Interviewer: The target is a PadR family transcriptional regulator: MVPCPEAMRIGSMVKFYTLCLLKEGPKHGYDLLTQLKVKLDSGISTSQVYPFLASLEKHGYIAVKRTGQRGKKVYRLTAEGQLFVNGFLQRFGDLVHLALEPKLRSCTHCGCKLLEGGVQERMGGRKLTFCCHHCAGSFRKMHH

The starting minibinder is: QDAEEKFSEKAEEIREAIRNGEITSMDEVEELLREMLKEFIEENRKEWKAKYKGASEEERRELHEKQLEFRKQVVLELQEFMILFLSKMV

Co-folded model of the target and the binder:
């Protein structure tokens, strides 16, 4: 049984999406909060975001610069932060890629997803995939 | 015990090792996850093929759905590992 991510791990998702947003480019703190609220569809507060930003700064992964007339903080990834975030996301992507081999296919008739098996038929010079002979037969009748 | 249940048990073992500080590097986590994925995806595929060979067409459609659901479960577990590692390390 796979647990529901939204129900169980909001705080950790805040950390994950904050890194993704910083990878896009420099951000003000309230820009981060606004975008996190959209992504997580929840009432994210400064108490959930700013301690993580402080930890990132302590680790040398971000730099903070005050700009403008109000001294608003802008957060940006350092060179070390870029390496950390890029390496982290690349490792995740590589594992996901491994988990999804072979490539998913769809039944041409019913849309059922399959990883292997099924029926292959050549029609009009194209190789079409079906989950079973019934779907292949139905497709032939409907598109004769 | 099917591959899906074995995967869940192994995944929890690795998560507990991360929580307890027995595994502290991202390289080590990635290596263990990669080994786990290769083993249990292949085991799931073998189990699927065995059931598929003698199955009716209705049963084969159901087996396709279950295989897809297993791979979706694996991806969600990978997301949980990455989130757990971030929580522990930063």
């Amino acid at each position: 049984m796979v647990p529901c991510p939204e129900a169980m791990r909001i705080g950790s998702m805040v950390k994950f999406y904050t890194l993704c947003l910083l990878k896009e480019g420099p951000k003000h703190g309230y820009d981060l909060l606004t975008q996190l609220k959209v992504k997580l569809d929840s009432g994210i507060s400064t108490s959930q975001v700013y301690p993580f930003l402080a930890s990132l700064e302590k680790h040398g992964y971000i730099a903070v610069k005050r700009t403008g007339q109000r001294g608003k903080k802008v957060y940006r990834l350092t060179a070390e932060g870029q390496l950390f975030v890029n390496g982290f996301l690349q490792r995740f992507g590589d594992l996901v890629h491994l988990a999804l081999e072979p490539k998913l296919r769809s039944c041409t008739h019913c849309g059922c997803k399959l990883l292997e098996g099924g029926v292959q038929e050549r029609m009009g010079g194209r190789k079409l995939t079906f989950c079973c002979h019934h779907c292949a037969g139905s497709f032939r009748k409907m598109h004769h | 015990q099917d591959a899906e249940e074995k995967f869940s048990e192994k995944a929890e073992e690795i998560r507990e090792a991360i929580r307890n500080g027995e595994i502290t590097s991202m390289d080590e986590v990635e290596e263990l996850l990669r080994e786990m994925l290769k083993e249990f995806i292949e085991e799931n595929r073998k189990e699927w093929k065995a059931k598929y060979k003698g199955a009716s067409e209705e049963e084969r459609r159901e087996l396709h759905e279950k295989q897809l659901e297993f791979r979706k479960q694996v991806v969600l577990e990978l997301q949980e590992f990455m989130i757990l590692f971030l929580s522990k390390m930063v």

Designer: All structures and changes in binding discussed here are computed, not measured.

Interviewer: What is the expected outcome of the binder mutation R71I?

Designer: Likely improved binding, so it becomes the best design so far. In binder helix 3, arginine hydrogen-bonds to the backbone of target A99 and E101. Isoleucine gives up those bonds, keeps contact with target L115 and adds K113. The pose shifts, and binder R45 gains a hydrogen bond to the target's L115 backbone, so the benefit may come from both nonpolar packing and repositioning.

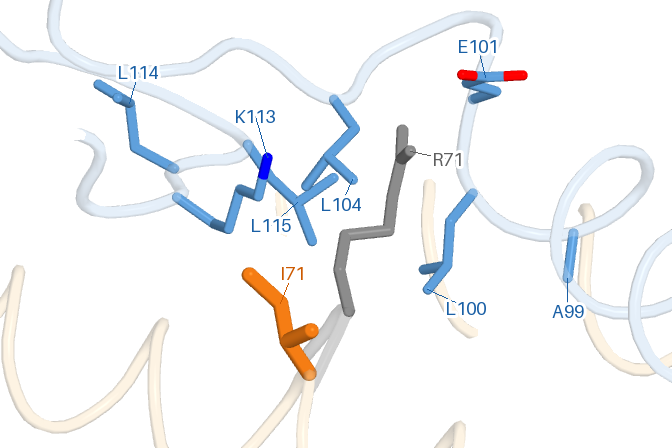
R71I, with the old side chain gray, the new one orange, and target residues including A99, E101, K113 and L115 blue. These views use one predicted model apiece and draw its polar contacts as dashes; a bond that most other predictions lack is treated as absent in the text.

Interviewer: With R71I in place, does E30R enhance affinity?

Designer: No, predicted affinity falls sharply. Binder E30, in helix 2, forms a salt bridge with target R91 and rests against L95. With arginine, the binder cannot be placed reliably. A positive charge facing R91 is a plausible cause.

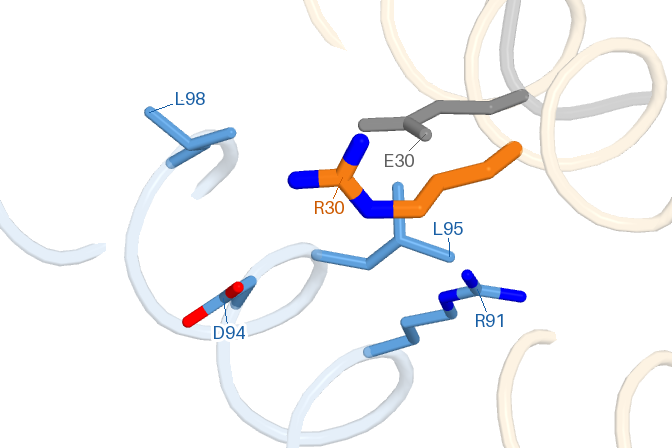
E30R beside target R91, D94, L95 and L98.

Interviewer: Does F70M gain or lose affinity?

Designer: It is predicted to lose affinity. The phenylalanine in binder helix 3 lies against target L115, which methionine only grazes. The broad, rigid ring probably covers that leucine better than a flexible chain can.

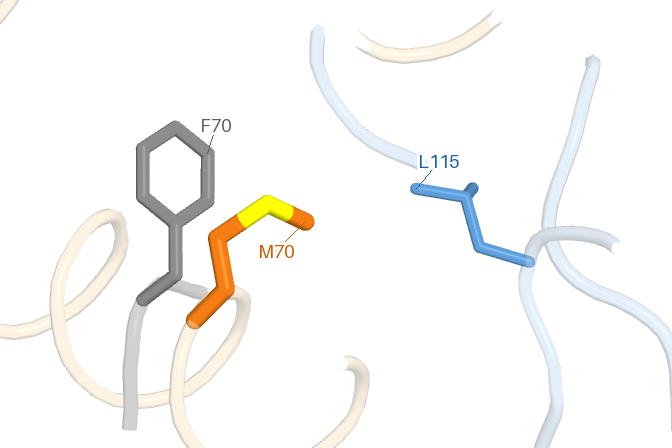
F70M beside target L115.

Interviewer: How should R60A compare with the best design so far?

Designer: Likely comparable, and it is not kept. This helix 3 arginine only brushes target G118, and alanine makes no lasting contact, so there seems little to lose.

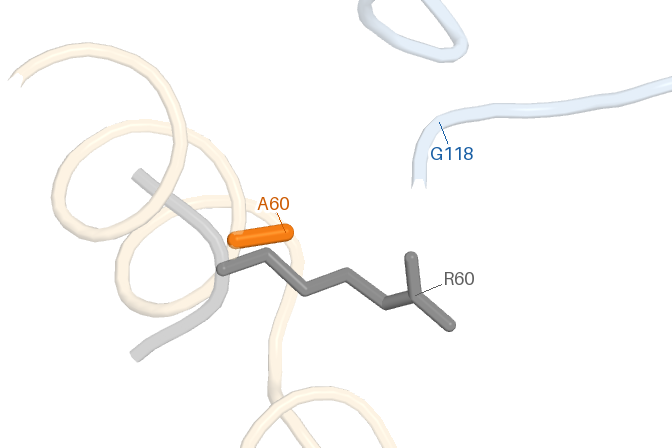
R60A near target G118.

Interviewer: Does Q67N bind more tightly?

Designer: No, modelled binding is diminished. From binder helix 3, glutamine hydrogen-bonds to the backbone of target L115 and E116. Asparagine has the same amide on a chain one carbon shorter and scarcely reaches L115. Length appears to matter for meeting that backbone.

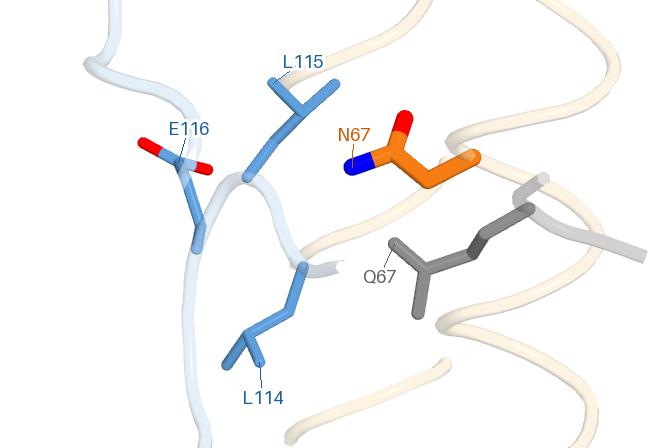
Q67N beside target L114, L115 and E116.

Interviewer: Is E30P a gain or a loss?

Designer: A predicted loss. Proline still touches target L95 but offers R91 no polar partner. It also lacks the backbone hydrogen that a helix uses for bonding, so it may unsettle binder helix 2.

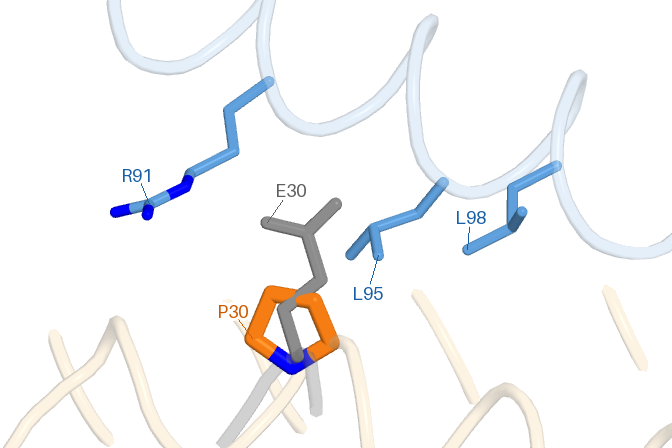
E30P beside target R91, L95 and L98.

Interviewer: What is expected of Q79F?

Designer: Likely impaired binding. Glutamine in binder helix 3 touches target M13, F16 and F92, while phenylalanine retains only the two aromatics. Such neighbors might seem to invite a ring, but its bulk may fit poorly. The contacts do not settle the cause.

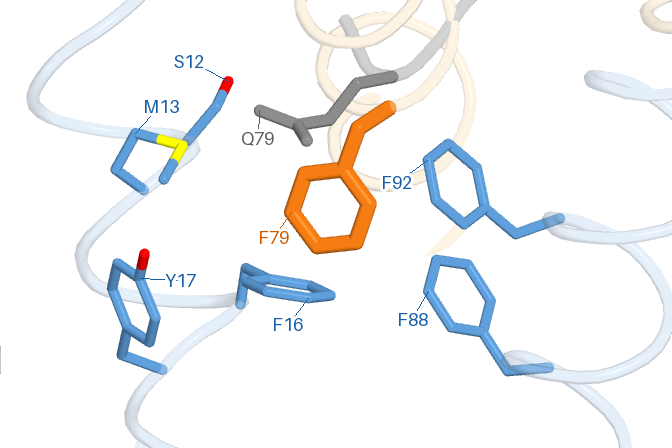
Q79F among target residues including M13, F16, F88 and F92.

Interviewer: Does R45A show enhanced affinity?

Designer: No, computed affinity drops. Despite the like charge of nearby target K103, this helix 2 arginine lies against it and L115, hydrogen-bonds to the L115 backbone and forms a salt bridge with target E116. Alanine merely touches E116, so the lost reach and polar bonds probably explain the drop.

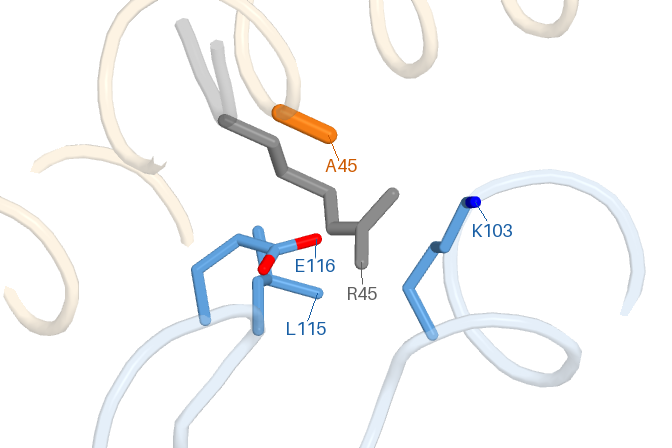
R45A beside target K103, L115 and E116.

Interviewer: Does affinity rise or fall with D27E?

Designer: Neither, by the prediction, so D27 stays. The aspartate in binder helix 2 forms a salt bridge with target R91, whereas the longer glutamate hardly meets it. That bridge seems dispensable, perhaps because binder E30 also pairs with R91.

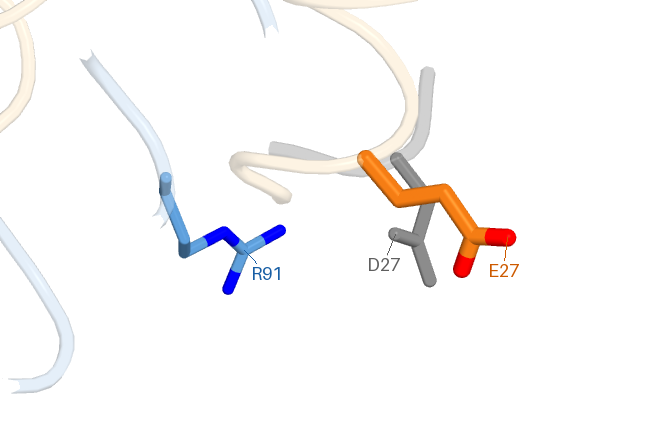
D27E beside target R91.

Interviewer: How is the E30Q candidate expected to fare?

Designer: Likely on a par with the best design so far, which keeps E30. Glutamine replaces the salt bridge to target R91 with a hydrogen bond and still rests on L95. Taken with the arginine and proline results, this suggests the position needs a helix-friendly partner for R91, though not necessarily a charged one.

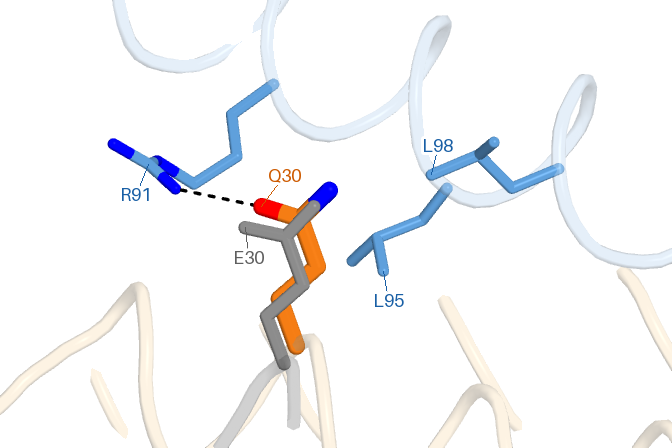
E30Q beside target R91, L95 and L98.

Interviewer: Does L78D improve affinity?

Designer: No, it is predicted to be greatly diminished. Leucine in binder helix 3 sits against target L95 and V96, and the aspartate candidate has no dependable bound arrangement. Burying a charge against those hydrophobic side chains would cost it its surrounding water with nothing in return, which probably explains the result.

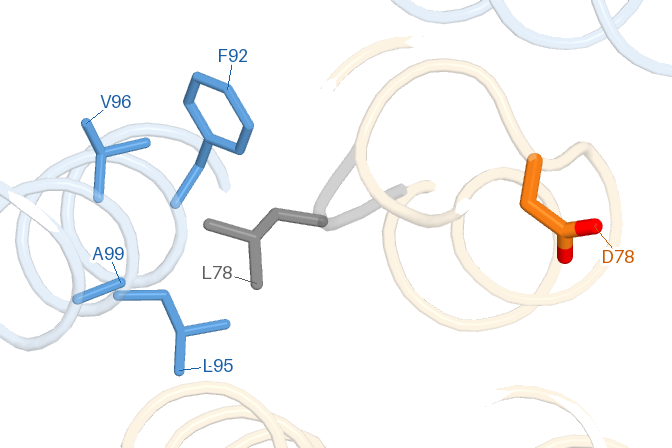
L78D laid onto the earlier design's pose, with target F92, L95, V96 and A99.

Interviewer: Tell me whether Y52L gains or loses affinity.

Designer: Neither; predicted affinity is about the same, and tyrosine stays. This helix 2 position trades contact with target G117 for contact with neighboring E116, suggesting that the aromatic ring is not essential.

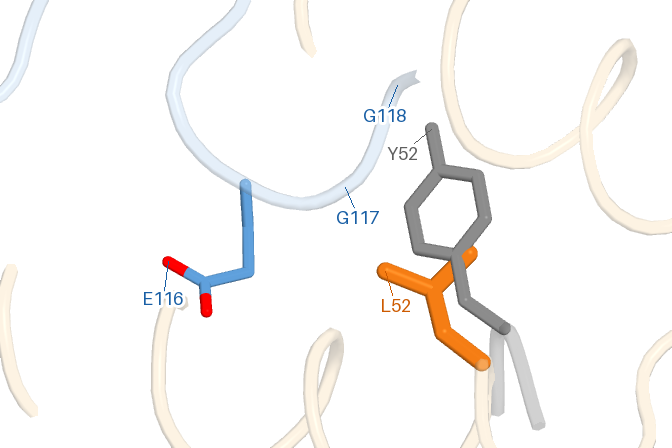
Y52L near target E116, G117 and G118.

Interviewer: What is the outlook for R45N?

Designer: Binding is expected to weaken. Asparagine holds no steady contact with the target, giving up arginine's links to K103, L115 and E116. As with alanine, the side chain seems too short, and polarity alone does not compensate.

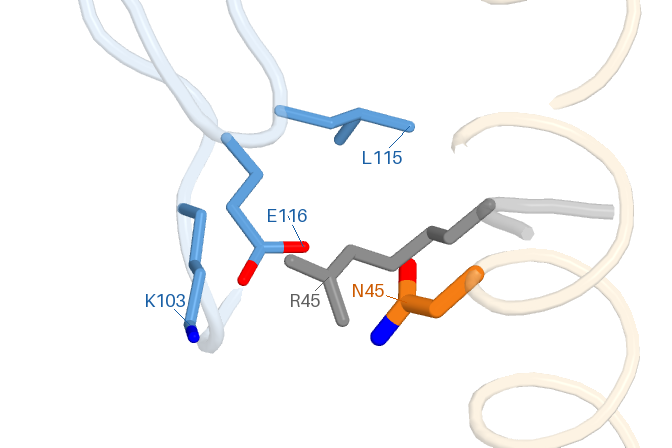
R45N near target K103, L115 and E116.

Interviewer: Does M26W strengthen binding?

Designer: No, modelled binding is weaker. Both side chains touch target R91 from binder helix 2. Elsewhere, binder R60 gains a hydrogen bond to the target backbone while H64 loses one, and binder I83 parts from target F88. The bulky ring may disturb the overall fit, but its local contacts give no explanation.

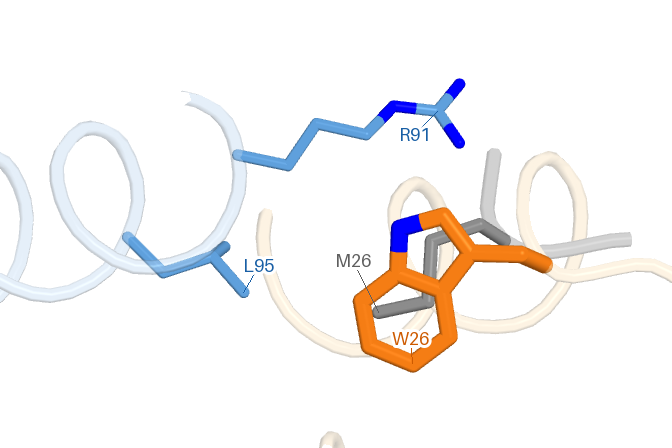
M26W beside target R91 and L95.

Interviewer: Does S87D gain or lose affinity?

Designer: It gains predicted affinity and joins R71I in the best design so far. Near the end of binder helix 3, serine's hydrogen bond to target K15 becomes a salt bridge. Pairing opposite charges apparently outweighs the loss of contact between binder Q79 and target M13, and between binder I83 and target F88.

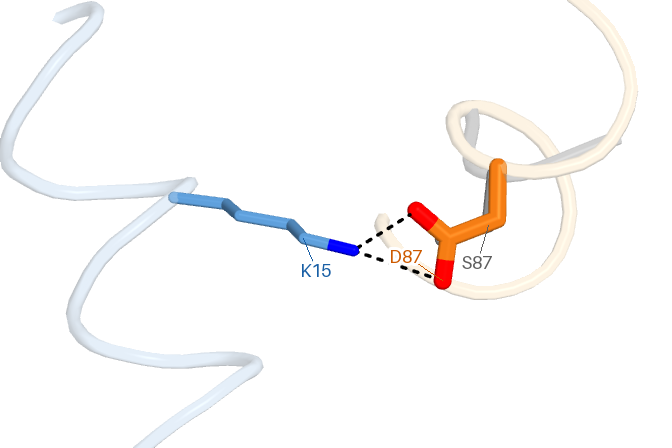
S87D beside target K15.

Interviewer: What is expected when L78I is added to R71I/S87D?

Designer: Likely improved binding, and it is carried forward. Isoleucine keeps leucine's contacts with target L95 and V96 and adds F92. Unlike aspartate it is hydrophobic, and branching closer to the backbone may suit this patch. Other contacts also rearrange, with binder M26 meeting target F88, so the benefit may not be wholly local.

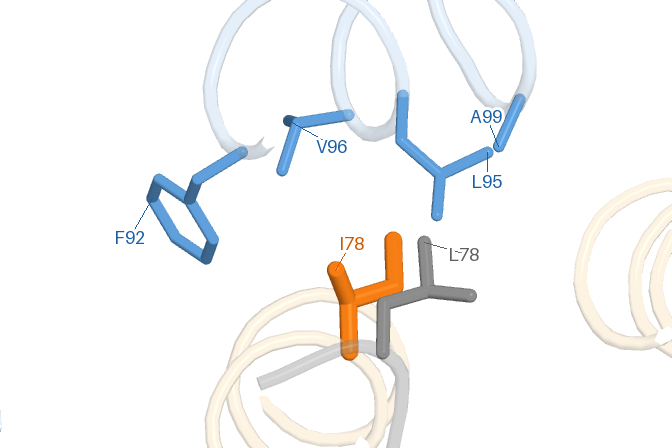
L78I beside target F92, L95, V96 and A99.

Interviewer: Does K38R enhance affinity over that design?

Designer: No, computed affinity is comparable, so lysine stays. Neither side chain makes a sustained contact with the target from this helix 2 position, and the charge is unchanged.

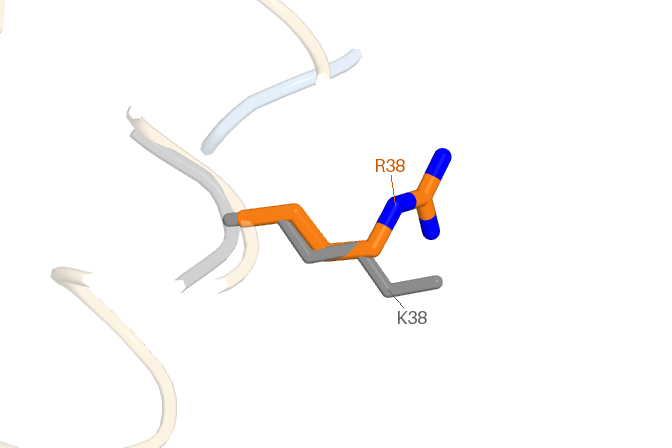
K38R, with no target residue close enough to be drawn.

Interviewer: Which design is best overall?

Designer: R71I/L78I/S87D, which has a confidently modelled interface and is predicted to bind far better than the start: QDAEEKFSEKAEEIREAIRNGEITSMDEVEELLREMLKEFIEENRKEWKAKYKGASEEERRELHEKQLEFIKQVVLEIQEFMILFLDKMV

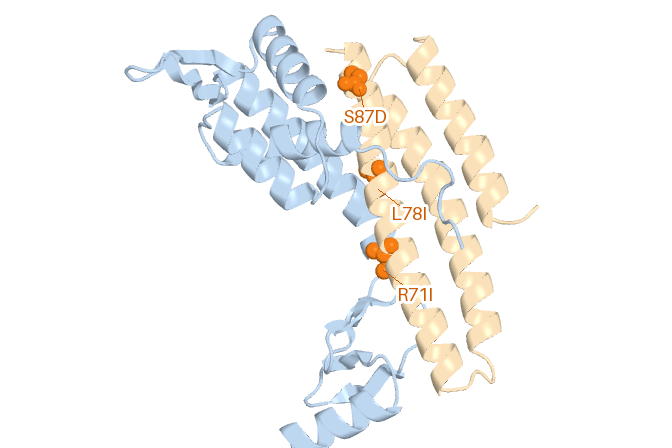
The whole final complex, with the target pale blue, the binder pale orange, and the side chains of R71I, L78I and S87D as orange spheres.

Interviewer: What does this target want from a binder?

Designer: The predictions favor a hydrophobic face on binder helix 3. I78 fits against target F92, L95 and V96, while binder F70 and I71 cover target L115. Binder M82, I83 and L86 extend that face around target F88, although no candidate tests them.

Around it, they favor polar side chains with suitable reach and charge: binder R45 and Q67 for target L115 and E116, an aspartate at binder 87 for target K15, and glutamate or glutamine at binder 30 for target R91. Binder positions 27, 38, 52 and 60 tolerate the mutations tried.

On the binder, they disfavor shortening 45 or 67, replacing the ring at 70 with methionine, putting large aromatics at 26 or 79, and proline at 30. The heaviest predicted penalties come from a positive charge at 30 and a negative charge at 78.